Nanobody substitutions against a cyanobacterial WGR domain-containing protein

Target, a WGR domain-containing protein from Cyanophyceae (possibly a single domain): MGRIAYQFKLWKSAEWRRGERVYWCEVKQDLFGSWVVLRHWRGVKSGKWGMKETVCESYADAETLFEVVAKRREKRNYVRVEG

Starting nanobody, numbered sequentially along the chain: QVQLQESGGGLVQAGGSLRLSCAASGTTFGFPIEGWYRQAPGKQREWVAGIDSDGYPSYADFVKGRFTISRDNAKNTVFLQMNSLKPEDTAVYYCNRRRPGSRTLPDPWGKGTQVTVSS

A model of the two together, with the target as the first chain:
């Protein structure tokens, strides 16, 4: 457990909105040091939400997935509001 | 700092029920999402259920109404009521709390509690 090197400066996140819809995506390391992409979405008015975690083999893979997510949000008319 | 402790696991026959608890110690703020995950031997960790800061629950499709997540804010504890258990629900169940966008520490996880469902 004490051998995990957390590279916090590489962690990133972004938030997108479209009307009442909110979408978050993060690149970070989990408790075991694995790179993960966390996705979370919500309808603010309805309260319905979901999430997805993807364990990646490397930071490069995680960052690639993050950029795919970001491009998809823009194509779906979401506006990046943070990150 | 937040420390999470799961309890309530055990051995139960198919069709039975268990209630898992996840007690948190430390700060009670800043984690808008609390959730349960499970991992069976040789399988990937998978999300089971979550509850947000407004108390809205969300469930994975395989739950199909069998599990209910709830929260007691006064006790800083999240529960997972599991009914109609099947052998395929056998796994170690972990709770966690998530703070989207945090860059200071990994999201906290409990150590897990074993659930074993026999046929």
């Amino acid at each position: 457990m004490g051998r995990i090197a957390y590279q916090f400066k590489l962690w990133k996140s972004a938030e997108w909105r479209r009307g009442e819809r909110v979408y978050w995506c993060e690149v970070k390391q989990d408790l075991f040091g694995s790179w993960v992409v966390l996705r979370h979405w919500r309808g603010v008015k309805s309260g319905k939400w979901g999430m997805k975690e993807t364990v990646c083999e490397s930071y490069a893979d995680a960052e690639t997935l993050f950029e795919v997510v970001a491009k998809r949000r823009e194509k779906r008319n979401y506006v990046r509001v943070e990150g | 700092q937040v420390q999470l402790q799961e309890s309530g696991g055990g051995l139960v026959q198919a069709g039975g029920s268990l209630r898992l608890s996840c007690a948190a110690s430390g700060t009670t703020f800043g984690f808008p999402i609390e959730g349960w995950y499970r991992q069976a031997p040789g399988k990937q960790r998978e999300w089971v259920a979550g509850i947000d800061s407004d108390g809205y629950p969300s469930y994975a499709d395989f739950v199909k109404g069998r599990f209910t997540i709830s929260r007691d804010n006064a006790k800083n504890t999240v529960f997972l009521q599991m009914n109609s258990l099947k052998p395929e629900d056998t796994a170690v169940y972990y709770c966690n709390r998530r703070r989207p966008g945090s860059r200071t520490l990994p999201d906290p996880w409990g150590k897990g509690t074993q659930v074993t469902v026999s046929s």

All structures and binding outcomes were computed, and none was measured experimentally.

Design 1. Tyr56 to Ile in CDR2 and Gly101 to Met in CDR3 gave a design predicted to bind better than the starting nanobody. Both positions kept their backbone hydrogen bonds, to target Trp49 and Glu26 respectively. Ile56 packed against target Trp49 as well as Gly47, and Met101 supplied a side chain that lay against target Ser13, Trp24 and Glu26. Added packing at either position may have helped. This design became the reference.

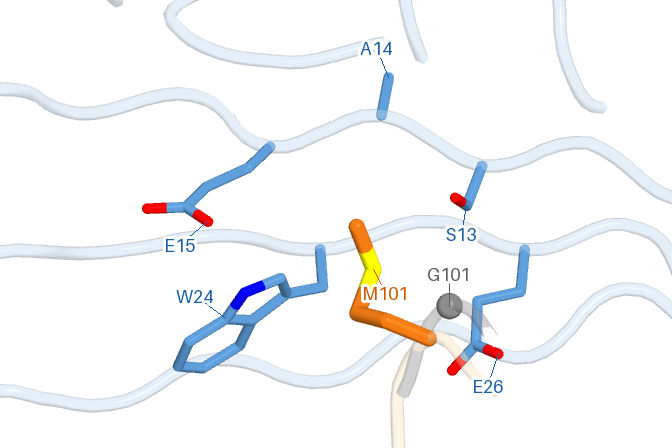
Gly101 to Met near target Ser13, Trp24 and Glu26, with old side chains gray, new ones orange and target residues blue. In every panel, a dashed line is a polar contact in that particular model; only those that persist from model to model count as bonds in the text.

Design 2. With Asp52 to Ser and Ser58 to Trp in CDR2, plus Arg98 to Tyr in CDR3, predicted binding was far worse. No reliable pose emerged. In the reference, Asp52 and Arg98 formed salt bridges with target Arg42 and Glu53, and Ser58 sat against target Trp49. Lost charge pairs or crowding could have been responsible.

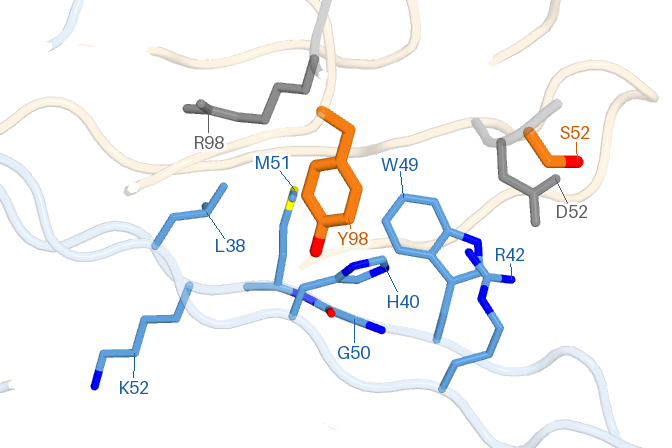
Arg98 to Tyr and Asp52 to Ser, overlaid on the reference pose near target Leu38, Arg42, Trp49 and Met51.

Design 3. Asp52 to Tyr, combined with Asp107 to Thr in CDR3, was predicted to bind much worse. The nanobody could not be placed with confidence. Neither neutral replacement could reproduce the aspartates' salt bridges, to target Arg42 and Lys28 respectively, a plausible cause.

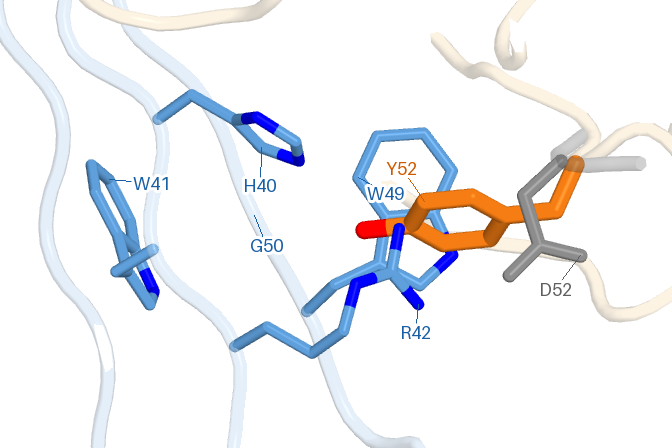
Asp52 to Tyr, overlaid on the reference pose near target His40, Arg42 and Trp49.

Design 4. Pro100 to Leu in CDR3 was predicted to bind better and was carried forward. Proline had grazed target Glu26 and His40; leucine also reached Leu38 and Met51, though only lightly, while binder Arg98 lost its packing on Met51. A longer hydrophobic side chain may have suited this patch, but such faint contacts did not fully explain the gain.

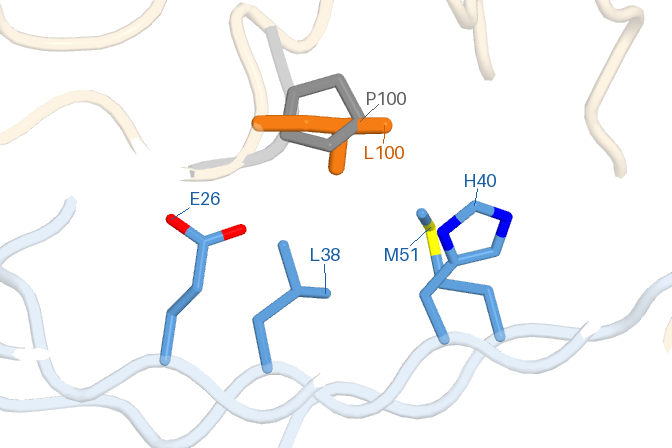
Pro100 to Leu beside target Glu26, Leu38, His40 and Met51.

Design 5. Ser58 to Ala, with Ser102 to Asp and Leu105 to Lys in CDR3, produced better predicted binding and a new reference. Ala58 stayed against target Trp49 without serine's hydrogen bond to its backbone, so that bond appeared dispensable. Positions 102 and 105 remained peripheral, near target Trp11, and binder Arg45 gained packing on target Val55. The contacts singled out no substitution as the cause.

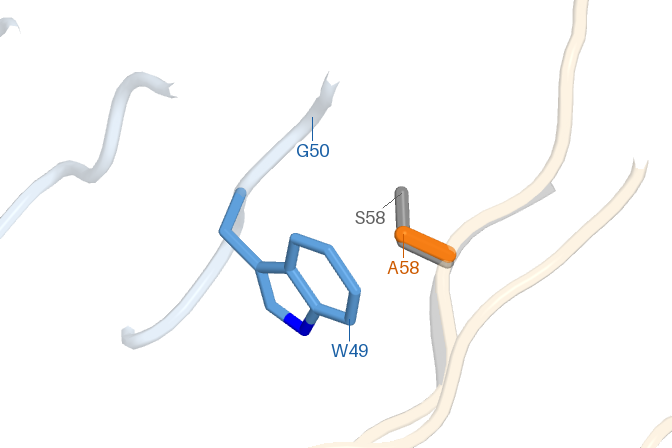
Ser58 to Ala beside target Trp49 and Gly50.

Design 6. Ile33 to Lys in CDR1 and Met101 to Gln left predicted binding about the same, so the reference stood. Lys33 retained isoleucine's contact with target Trp49 but not His40 or Met51. Met101 had by now spread across target Ser13, Ala14, Trp24, Glu26 and Glu82. Glutamine kept the Trp24 packing and backbone bond and added hydrogen bonds to target Glu26 and His40, which may have offset the lost packing.

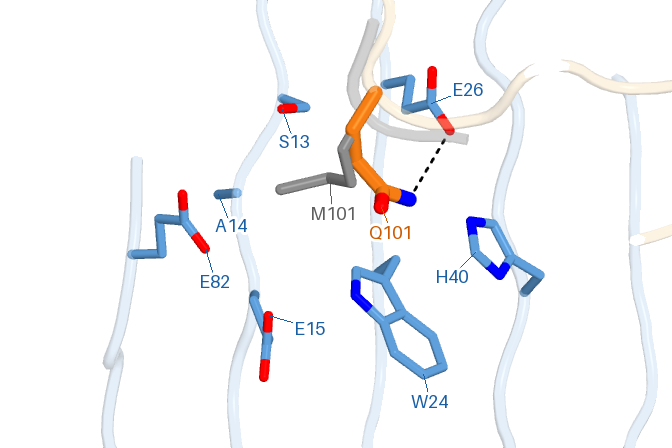
Met101 to Gln among target Ser13, Trp24, Glu26 and His40.

Design 7. The CDR3 pair Leu100 to Asn and Arg103 to Trp was predicted to bind far worse. Trp103 added target Ser13 to arginine's contacts with Trp11 and Lys12, but polar Asn100 made no lasting contact. Between them, binder Met101 lost its backbone bond to target Glu26 and its packing on Ala14, suggesting that the loop had shifted.

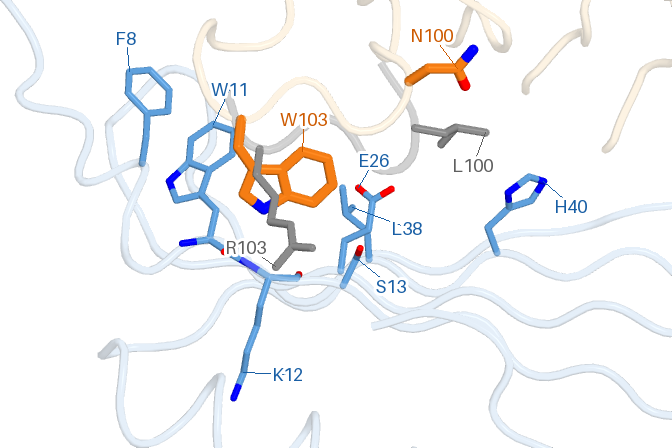
Arg103 to Trp and Leu100 to Asn near target Trp11, Lys12, Ser13 and Leu38.

Design 8. Met101 to Lys made no appreciable difference to predicted binding and was not retained. Lysine preserved the backbone bond to target Glu26 and the packing on Ser13, Trp24 and Glu26, exchanging contact with Ala14 and Glu82 for a salt bridge to Glu15. The site seemed to accept a long, flexible side chain, charged or not.

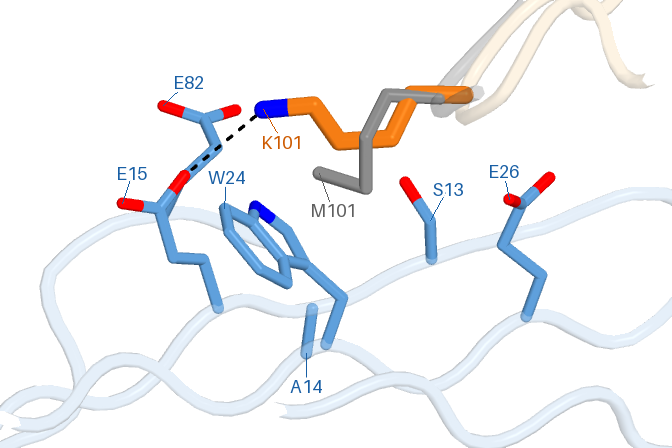
Met101 to Lys near target Ser13, Glu15, Trp24 and Glu26.

Design 9. After Pro106 to Trp in CDR3, the nanobody was predicted to bind much worse. Tryptophan kept proline's packing on target Tyr6 and Phe8 and also reached Leu31. However, framework Tyr94 lost contact with target Leu31 and Phe32, and framework Arg45 with target Val55. The bulky ring, or the loss of proline's rigidity, may have displaced the neighbouring framework.

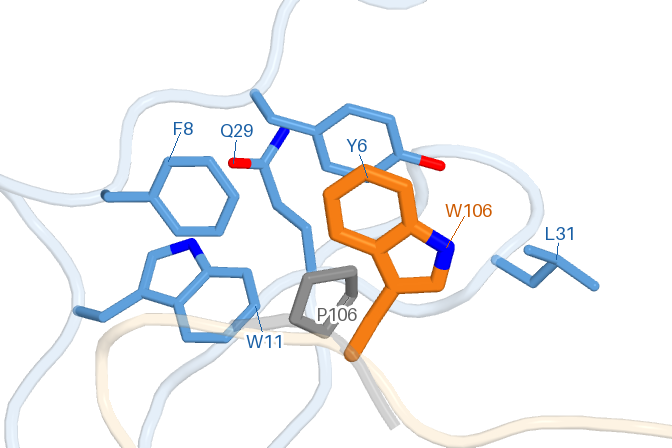
Pro106 to Trp beside target Tyr6, Phe8 and Leu31.

Design 10. Ile33 to Thr, Ala58 to Ile and Pro106 to Thr together gave far worse predicted binding. No dependable pose was found. Threonine offered less nonpolar surface than Ile33 for target His40, Trp49 and Met51, Ile58 added bulk beside Trp49, and the proline against target Tyr6 and Phe8 was gone. Any of these could have contributed.

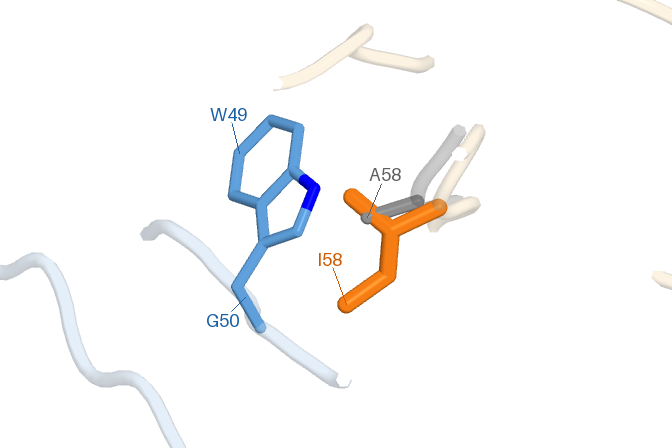
Ala58 to Ile, overlaid on the reference pose beside target Trp49 and Gly50.

Design 11. Arg98 to Tyr, this time alone, was predicted to bind worse. Tyrosine kept the packing on target Leu38, added Met51 and removed a positive charge close to target Lys28, but forfeited the salt bridge to Glu53. Framework Gln44 also lost packing on target Val55. The charge pair apparently mattered more than the extra hydrophobic contact.

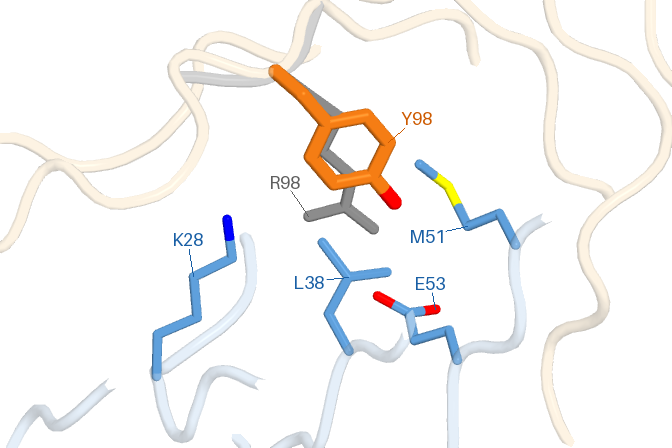
Arg98 to Tyr among target Lys28, Leu38, Met51 and Glu53.

Design 12. Predicted binding was much worse with Ala58 to Gln and the CDR3 substitutions Thr104 to Trp and Pro106 to Phe. The complex had no trustworthy pose. Ala58 had rested on target Trp49, Thr104 had brushed Phe8, and Pro106 had lain against Tyr6 and Phe8. All the replacements were larger, so crowding was one possible explanation.

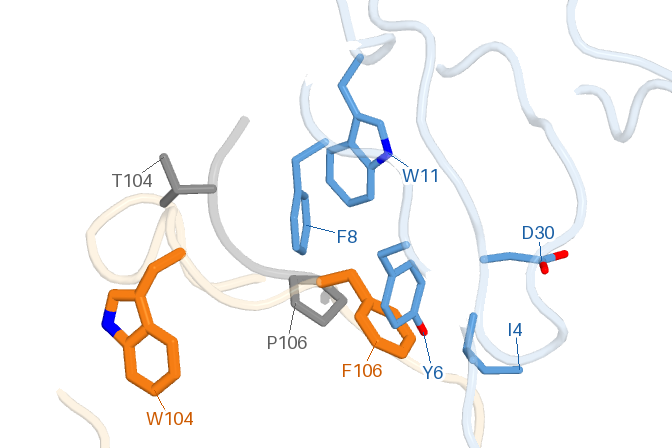
Pro106 to Phe and Thr104 to Trp, overlaid on the reference pose near target Tyr6, Phe8 and Trp11.

Design 13. A design carrying Pro106 to Glu and Asp107 to Tyr was predicted to bind far worse. Glu106 left target Tyr6 and Phe8 for Asp30 and Leu31, bringing its negative charge near target Glu53. Tyr107 merely grazed Leu31, and the salt bridge to target Lys28 was lost. Binder Ile33 also parted from target His40 and Met51, suggesting a wider rearrangement.

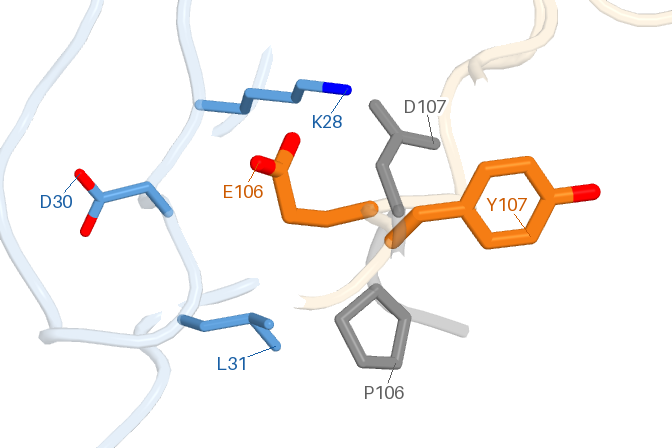
Pro106 to Glu and Asp107 to Tyr near target Lys28, Asp30 and Leu31, with the reference overlaid on the new pose.

Design 14. Gly50 to Met in CDR2 and Arg99 to Lys in CDR3 led to much worse predicted binding. Glycine had scarcely met target Trp49; methionine packed on Trp49 and Met51, while binder Trp47 lost contact with the former and Ile33 with the latter. It may thus have displaced existing packing. Lys99 kept the positive charge but lost the backbone hydrogen bond to target Lys28, another possible cause.

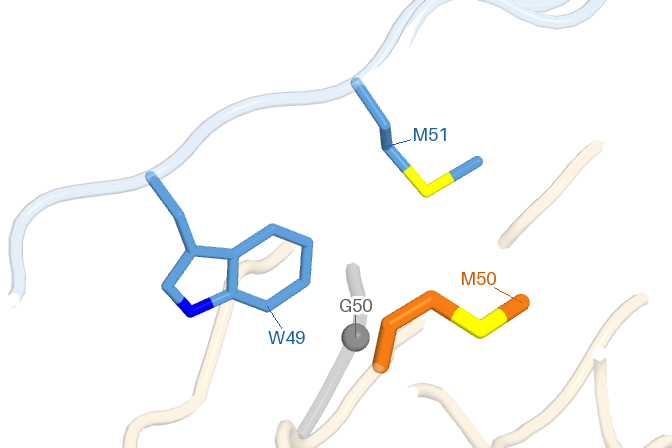
Gly50 to Met beside target Trp49 and Met51.

Design 15. Ile33 to Leu, with Ile51 to Tyr and Asp52 to Val in CDR2, was predicted to bind far worse. The pose was unresolved. Ile33 had packed on target Trp49 and its neighbours, whereas Ile51 had hardly touched it. Valine could not maintain the salt bridge to target Arg42, although the other substitutions may have shared responsibility.

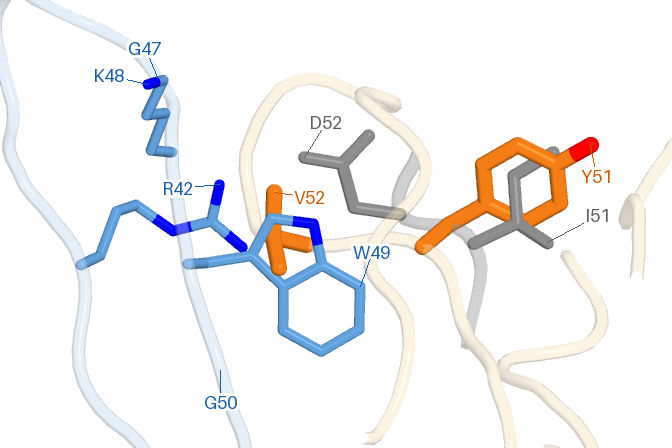
Asp52 to Val and Ile51 to Tyr, overlaid on the reference pose near target Arg42, Gly47 and Trp49.

Design 16. With Arg103 to Gln and Lys105 to Arg, predicted binding was essentially unchanged, and the reference was kept. Gln103 preserved the packing on target Trp11 and Lys12 and added a hydrogen bond to Ser13. Arg105, like lysine, only skimmed target Phe8 and Trp11. A positive charge at position 103 appeared unnecessary.

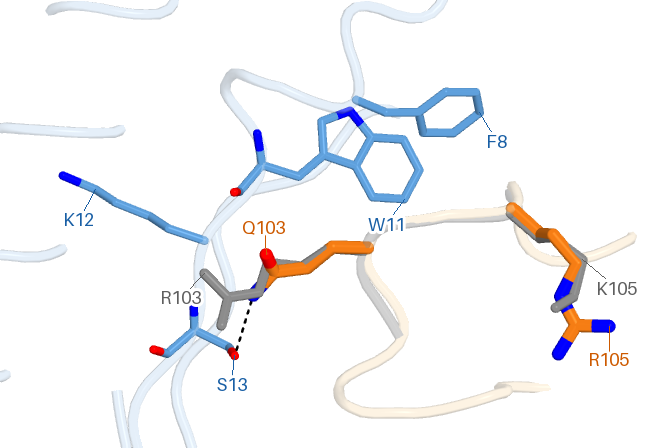
Arg103 to Gln and Lys105 to Arg near target Phe8, Trp11, Lys12 and Ser13.

Design 5 was the best overall, with a confidently modelled interface, and was predicted to bind far better than the starting nanobody. It carried Tyr56 to Ile, Ser58 to Ala, Pro100 to Leu, Gly101 to Met, Ser102 to Asp and Leu105 to Lys.

Final sequence: QVQLQESGGGLVQAGGSLRLSCAASGTTFGFPIEGWYRQAPGKQREWVAGIDSDGIPAYADFVKGRFTISRDNAKNTVFLQMNSLKPEDTAVYYCNRRRLMDRTKPDPWGKGTQVTVSS

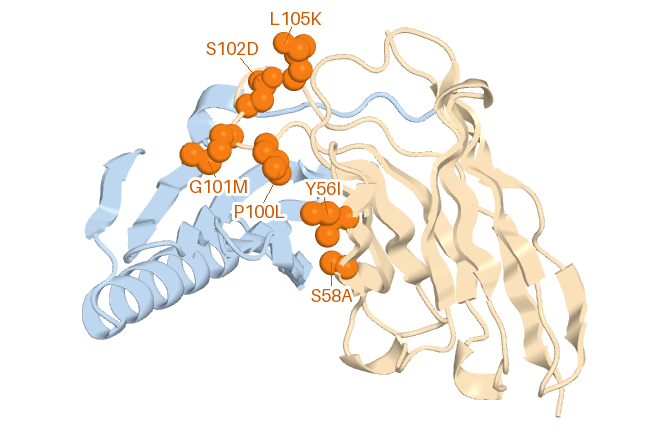
The final complex, with the target pale blue, the binder pale orange and side chains that differ from the start as orange spheres.

The predictions favored close packing around target Trp49 and Met51, supplied by binder Ile33, Trp47 and Ile56, with small residues at positions 50 and 58. They also favored complementary charges: binder Asp52 against target Arg42, Asp107 against Lys28, Arg98 against Glu53, and Arg45 against Asp30 and Glu53. Of these binder residues, only Arg98 was substituted alone. In CDR3, the preferred arrangement was leucine at 100, a long, flexible side chain at 101 lying on target Trp24 with its backbone bonded to Glu26, and proline at 106 against target Tyr6 and Phe8. Framework Tyr94 and Trp109, never varied, covered target Leu31. The predictions argued against breaking the salt bridges, replacing Pro106, or adding bulk where new contacts displaced established ones.